The target is a putative sugar diacid recognition domain-containing protein from Bacillales.

Target sequence: MHITEELAYPIIEKLKTIVHYNINIMNESGVIVASTDSTRINQVHEGALYVLKQKSSLIIFENDLDKYHGSKEGINLPIEFMGEIIGVVGVTGSPWNWISL

Starting nanobody, numbered sequentially along the chain: EVQLVESGGGLVQPGGSLRLSCAASGYTFSNYAFGWYRQAPGKGREFVAAITNVGSTAYADSVKGRFTISRDNSKNTVYLQMNSLRAEDTAVYYCAALDLRNVANDYWGQGTQVTVSS

The two are predicted to dock like this:
């Protein structure tokens, strides 16, 4: 199964009820296919490539931006379907602020 | 299920140093990101420092250059080295953990008191 705009935007709409930061959805090639910031669509997100390869979330801090081109500070999470990672969801912003309530 | 136990807090003079430890019990320490937070009386909890599973670190501006977060995966322990302590660093310090394979799961320690006198 491939992650498409049709699958991606419902994920964005659900996440917008929880967080107030920009949201990106990347496909299995690490390309942004949907975003709350339309200027990022069709760009490669190198943080997503890490998530796809390592099958783990990736937290990106400001001083990591030179390691992950096309990324911003935030957290990137795998999207799983039937035991497979089909894409990546990224939330831009300082994720540690959400832990500290 | 992870349990976090902080230690190393205490009373210290301004300009002094302390090292906080956060011992994590449970499985798969290497899948976790960790953070230190602090709360002074009458104030909200604020971010101090974080370290990811790959060793990337971040610091609050108020502690940059004075505090260092580190982790030792072989001992399942996270550290906060606090140097050049100031009265405004007085707070209860909490260790927190985030499971990077299931980010809905976060865990908090009980806290350890740091007091920087006068």
């Amino acid at each position: 199964m491939h992650i498409t705009e049709e699958l991606a935007y419902p994920i964005i709409e659900k996440l917008k009820t929880i967080v107030h930061y920009n949201i990106n959805i990347m496909n299995e090639s690490g390309v942004i296919v949907a975003s709350t910031d339309s200027t990022r669509i069709n760009q490669v997100h190198e943080g997503a490539l890490y998530v796809l390869k390592q099958k783990s979330s990736l937290i990106i801090f400001e001083n990591d931006l030179d390691k992950y081109h096309g990324s911003k500070e935030g957290i990137n999470l795998p999207i799983e379907f039937m035991g497979e990672i089909i894409g990546v969801v990224g939330v831009t912003g300082s994720p540690w602020n959400w832990i500290s309530l | 299920e992870v349990q976090l136990v902080e230690s190393g807090g205490g009373l210290v003079q301004p300009g002094g140093s302390l090292r906080l430890s956060c011992a994590a019990s449970g499985y798969t320490f290497s899948n976790y990101a960790f953070g230190w937070y602090r709360q002074a009386p009458g104030k909200g909890r604020e971010f101090v420092a974080a370290i990811t599973n790959v060793g990337s670190t971040a610091y609050a501006d108020s502690v940059k250059g004075r505090f260092t977060i580190s982790r030792d995966n072989s001992k399942n322990t996270v550290y906060l080295q606090m140097n050049s302590l100031r009265a405004e660093d007085t707070a209860v310090y909490y260790c927190a953990a985030l499971d990077l394979r299931n980010v809905a799961n976060d865990y908090w320690g009980q806290g350890t008191q740091v007091t920087v006198s006068s």

All structures and binding outcomes here come from prediction, and none has been measured.

## Variant 1: S56A, T57N, L100Y

The binder mutations S56A, T57N and L100Y come out far behind the starting design in the prediction. The start remains the reference, meaning the best design so far.

In the reference, binder S56 lies against target F61 and hydrogen-bonds to D64, while the backbone of binder T57 bonds to target N63. In CDR3, L100 pairs its backbone with target S57 and packs against S57 and I59. The variant cannot be placed reliably on the target. Losing the serine hydroxyl or crowding the leucine's site could be responsible, but the effects cannot be separated.

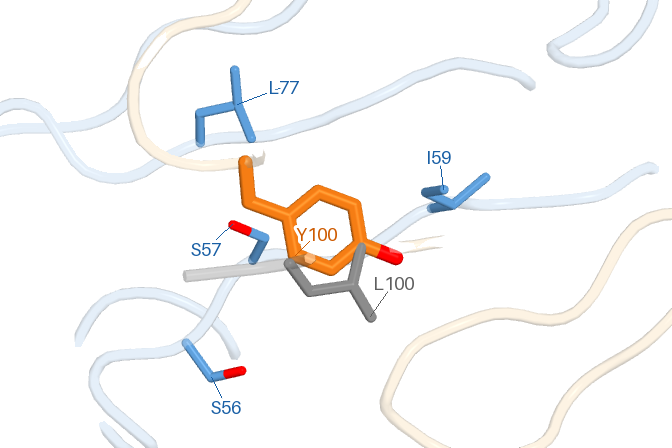
L100Y near target S56, S57, I59 and L77, with the old side chain gray, the new one orange and target residues blue. Only one of the repeated predictions is pictured each time, with dashes for its possible hydrogen bonds; a bond that most other predictions lack is treated as absent in the text.

## Variant 2: V103A

V103A is computed to be about neutral, and the reference stays. The CDR3 valine rests on target L77, whereas alanine only grazes L77 and S57. Elsewhere, binder A58 gains contact with target W96. Either the valine contributes little or the new contact offsets its loss.

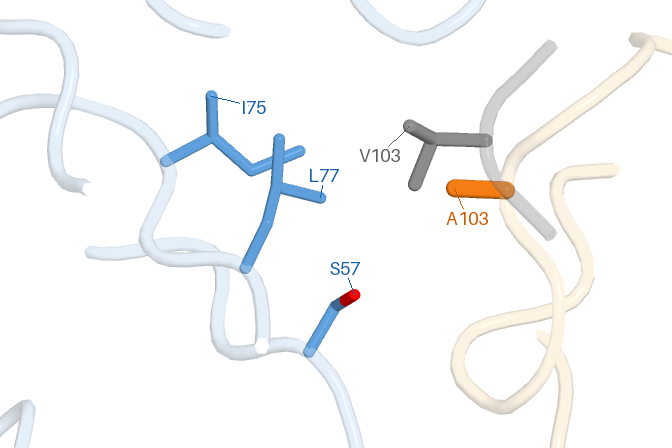
V103A beside target S57, I75 and L77.

## Variant 3: V54L, T57I, A58K

Together, the CDR2 mutations V54L, T57I and A58K are computed to be favorable, and all are carried into the new reference.

Leucine 54 keeps the valine's contact with target Y50. Isoleucine 57 loses the backbone hydrogen bond to target N63 and only brushes the surface. Lysine 58 retains alanine's contact with target F61, reaches W96 and forms a salt bridge with E73. Lysine suits such a site because its hydrocarbon stem can lie along aromatic rings while its charged tip meets a carboxylate. It is a plausible source of the gain, though this variant does not isolate it.

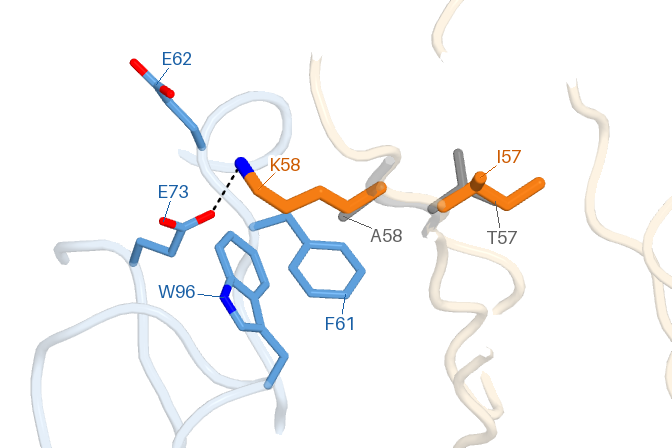
A58K and T57I with target F61, E62, E73 and W96.

## Variant 4: D106V

D106V, in CDR3, comes out ahead in the prediction and is kept. The aspartate only skims target I99, S100 and L101. Valine packs against I99, and the binder's framework residue Y37 gains contact with target S100. A nonpolar side chain probably suits the neighborhood of an isoleucine better than a charge that prefers water.

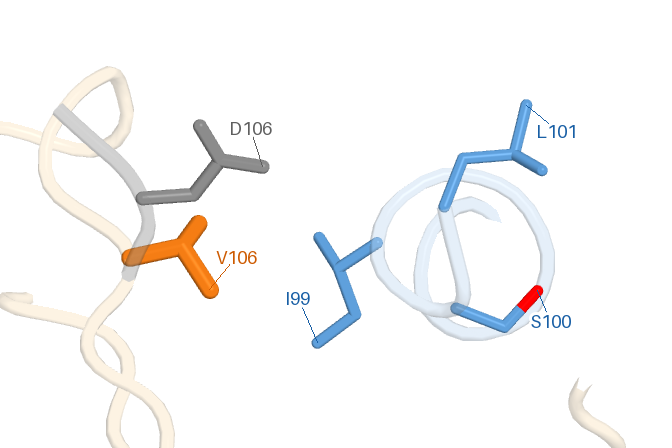
D106V beside target I99, S100 and L101.

## Variant 5: A50S

A50S is computed to be strongly unfavorable and is dropped. The CDR2 alanine sits against the ring of target F61, and with serine no dependable complex emerges. Burying a hydroxyl can be costly, but there are no modelled contacts to show that this happens here, and the result may be particular to this reference.

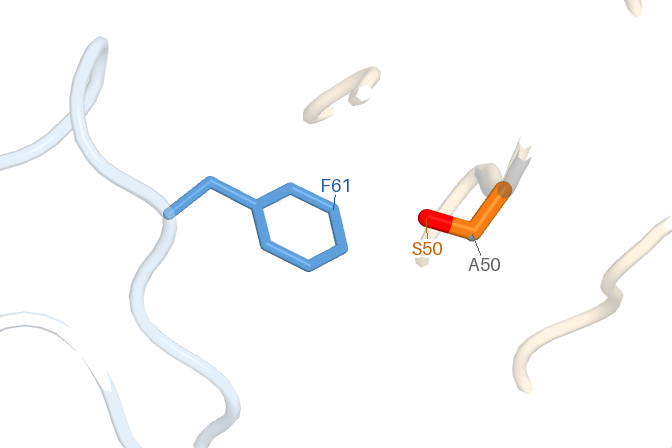
A50S near target F61, with the variant laid onto the earlier design's pose.

## Variant 6: G35F

With G35F, the design comes out ahead in the prediction and becomes the reference. Glycine at this CDR1 position has no lasting contact with the target. Phenylalanine reaches target W96 and I99, a patch already engaged by binder Y37, F47 and W108. The ring likely fills spare room and extends this hydrophobic cluster.

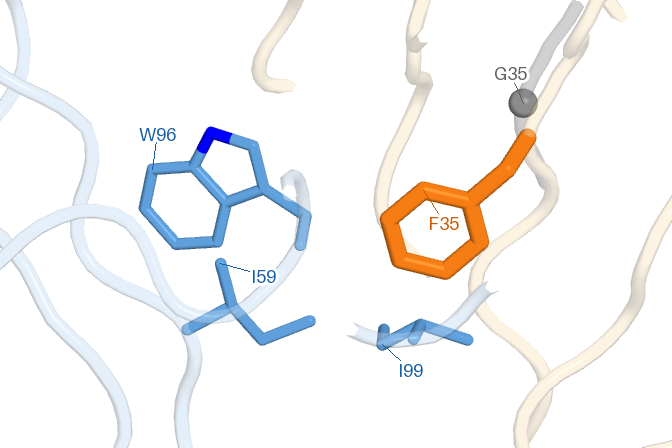
G35F among target I59, W96 and I99.

## Variant 7: F35W, L54I, V103A

Combining F35W, L54I and V103A is computed to be unfavorable, so the reference holds.

Tryptophan keeps the contacts with target W96 and I99 and adds I59. Binder V106, by now only lightly touching target I99 in the reference, packs against it again. However, isoleucine 54 largely lets go of target Y50, as alanine 103 does of L77. Since V103A was neutral earlier, suspicion falls on the bulkier ring or the differently branched isoleucine, without singling out either.

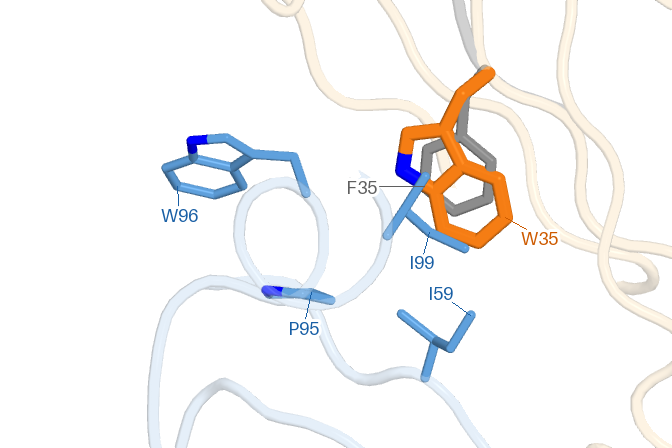
F35W with target I59, P95, W96 and I99.

## Variant 8: F35L

F35L comes out roughly level in the prediction, and phenylalanine is retained. Where the ring lay against target W96 and I99, leucine only brushes W96, and binder A50 also loses its contact with target F61. The contacts do not explain why these losses cost so little, but position 35 apparently need not be aromatic.

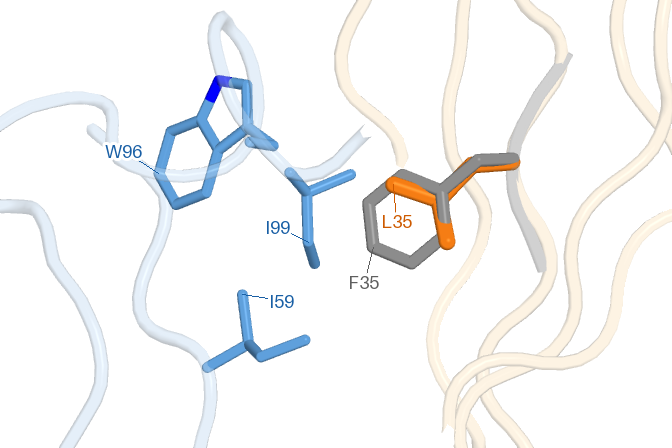
F35L near target I59, W96 and I99.

## Variant 9: A50I, T52K, K58W

A50I, T52K and K58W leave the design far behind in the prediction, and none is kept. In the reference, each of these CDR2 residues touches target F61. Binder T52 also meets target I59, and binder K58 engages target W96 and E73. The variant has no trustworthy binding geometry. Larger side chains may overcrowd F61, and tryptophan cannot form the salt bridge.

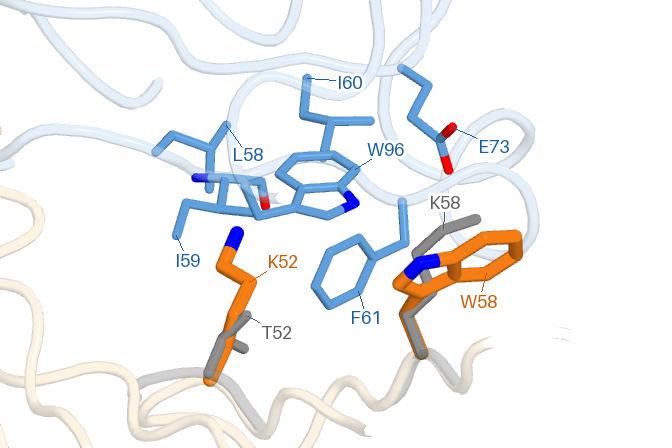
K58W and T52K laid onto the earlier design's pose, near target I59, F61, E73 and W96.

## Variant 10: K58Y

On its own, K58Y is computed to be strongly unfavorable, so lysine stays. Tyrosine still lies against target F61 and W96, but the salt bridge to E73 disappears, and binder R45 loses contact with target S100. Because the local packing survives, the result suggests that lysine's charge is an important part of its contribution.

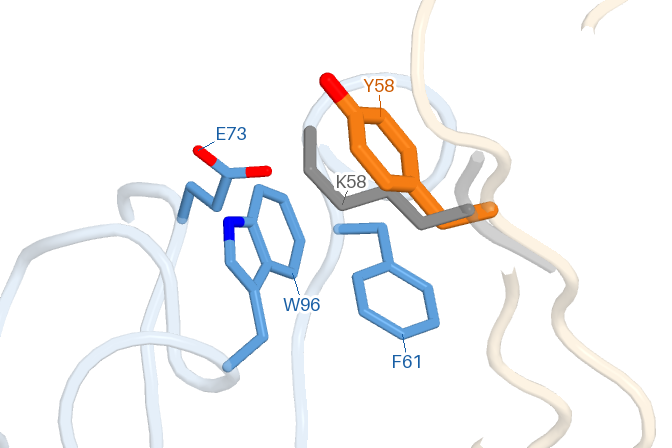
K58Y with target F61, E73 and W96.

## Variant 11: N31D

N31D makes no appreciable difference in the prediction and is not adopted. Neither asparagine nor aspartate at this CDR1 position holds a contact with the target, which is probably why the added charge is tolerated.

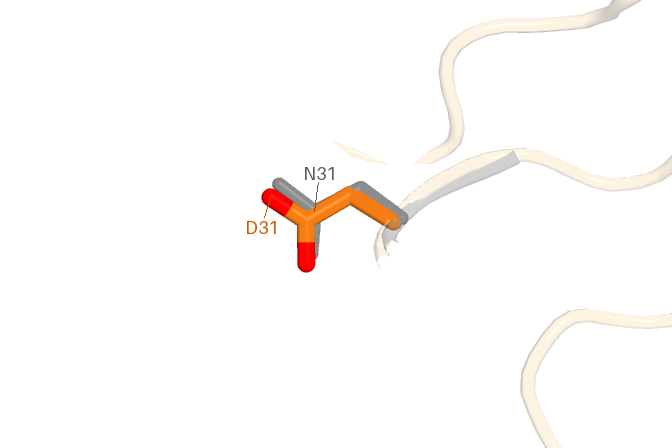
N31D, with no target residue close enough to be drawn.

## Variant 12: N53Y

N53Y comes out behind in the prediction, leaving the reference unchanged. The CDR2 asparagine hardly reaches target Y50, whereas tyrosine hydrogen-bonds to it, so the contacts do not account for the decline. In general, a new hydrogen bond need not be a net gain, because both partners give up bonds to water.

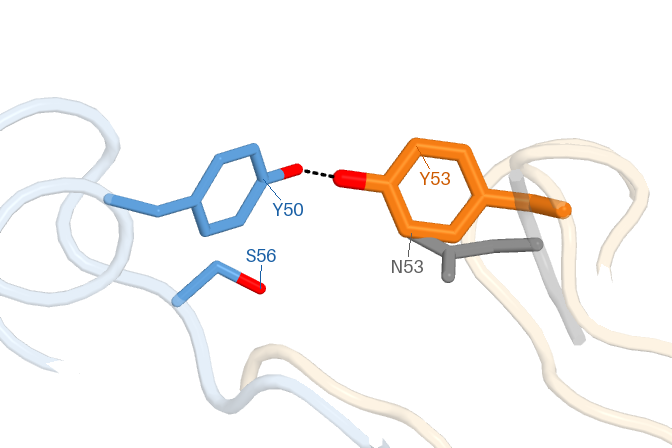
N53Y beside target Y50 and S56.

## Variant 13: A50S

Made on the current reference, A50S is computed to be about neutral, and alanine is retained. Serine rests on target F61 just as alanine does.

The same mutation was strongly unfavorable in variant 5, and the two backgrounds differ only by G35F. The added packing from F35 may steady the interface enough to accommodate serine, although variability in the prediction could also contribute. A result in one background need not transfer to another.

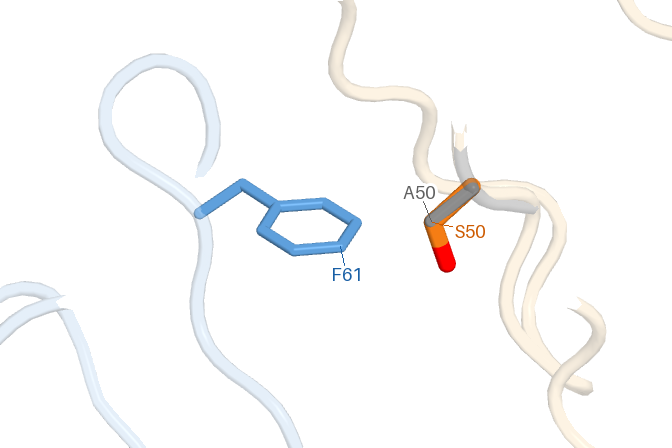
A50S beside target F61.

## Variant 14: S56R

The binder mutation S56R falls far behind in the prediction and is discarded. Serine fits against target F61 while hydrogen-bonding to D64, and the arginine variant yields no convincing complex. A nearby aspartate might seem to invite a positive charge, but the site probably needs a short hydrogen-bond donor. Variant 1, which also removed this serine, is consistent with that reading.

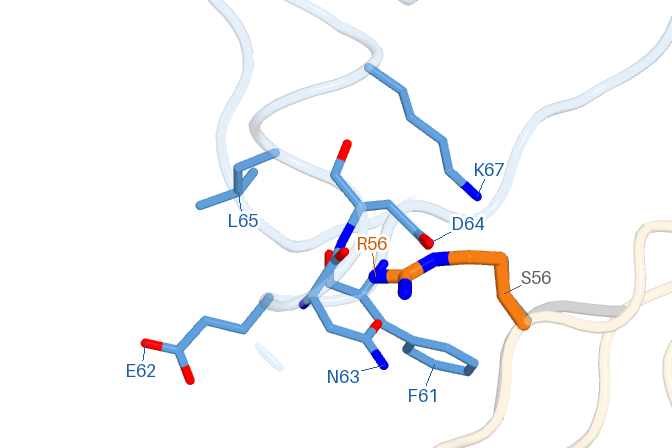
S56R laid onto the earlier design's pose, near target F61, N63, D64 and K67.

## Variant 15: A33L

In CDR1, A33L is computed to be highly unfavorable, and alanine stays. Its methyl group only just reaches target I59, and with leucine the binder has no reliable placement. Light contact does not necessarily mean spare room: the larger side chain may collide with the target or with neighboring binder loops.

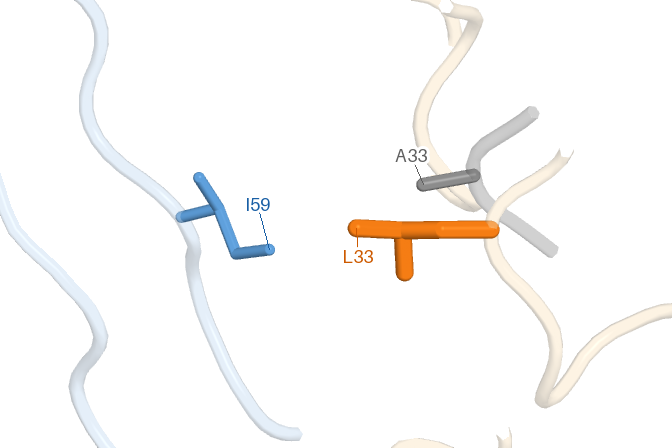
A33L near target I59.

## Variant 16: G55D, V103I, A104S

G55D, V103I and A104S together come out about even in the prediction and are not carried forward. Binder positions 55 and 104 make no persistent target contact before or after, and isoleucine 103 lies on target L77 as valine did. Binder R45 shifts from target S100 to L101. The largely preserved interface fits the unchanged outcome.

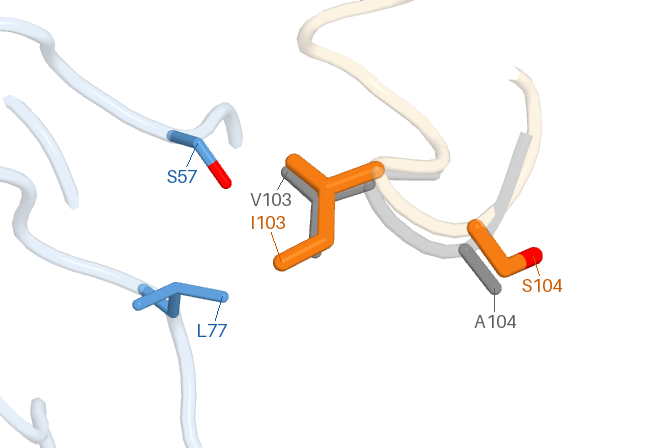
V103I and A104S near target S57 and L77.

## Variant 17: L54P, I57G, V106I

The combination of L54P, I57G and V106I is computed to be strongly unfavorable, and the reference stands. Beforehand, binder L54 packs against target Y50, binder I57 grazes target F61 and N63, and binder V106 lightly touches target I99. Afterward, no credible binding mode is found. Proline restricts a backbone and glycine loosens it, so a disturbed CDR2 is plausible, though no single mutation can be blamed.

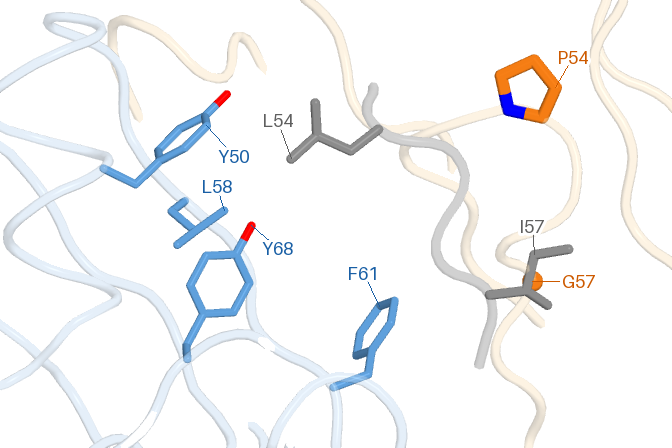
L54P and I57G laid onto the earlier design's pose, near target Y50, L58, F61 and Y68.

## What the predictions favor

The best design overall is variant 6, which carries G35F, V54L, T57I, A58K and D106V. It comes out far ahead of the start in the prediction, and its interface is modelled with moderate confidence.

Final sequence: EVQLVESGGGLVQPGGSLRLSCAASGYTFSNYAFFWYRQAPGKGREFVAAITNLGSIKYADSVKGRFTISRDNSKNTVYLQMNSLRAEDTAVYYCAALDLRNVANVYWGQGTQVTVSS

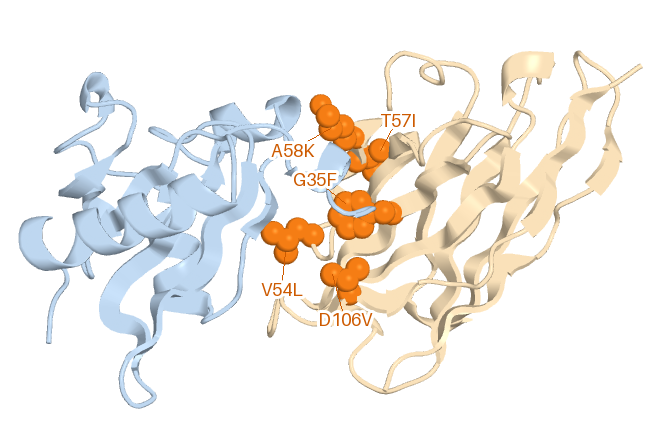
The whole final complex, with the target pale blue, the binder pale orange and side chains that differ from the start as orange spheres.

The predictions favor hydrophobic cover over target W96 and I99. Binder Y37, F47 and W108 provide it from the framework, although they were never varied. Phenylalanine at binder position 35 improves on glycine, with leucine doing about as well, and valine is preferred to aspartate at 106.

Around target F61, the favored CDR2 keeps compact residues at 50 and 52, a serine at 56 that bonds to target D64, and a lysine at 58 that pairs with target E73. Binder L54 covers target Y50, and binder L100 supplies backbone pairing with target S57 and packing against I59, though neither position was changed alone. Binder positions 31, 55, 103 and 104 tolerate the substitutions tried.

The predictions argue against bulky side chains at binder positions 33, 53 and 56, against enlarging several residues around target F61 at once, and, less certainly, against proline at 54 combined with glycine at 57. They also strongly disfavor trading the charge of binder K58 for aromatic packing alone.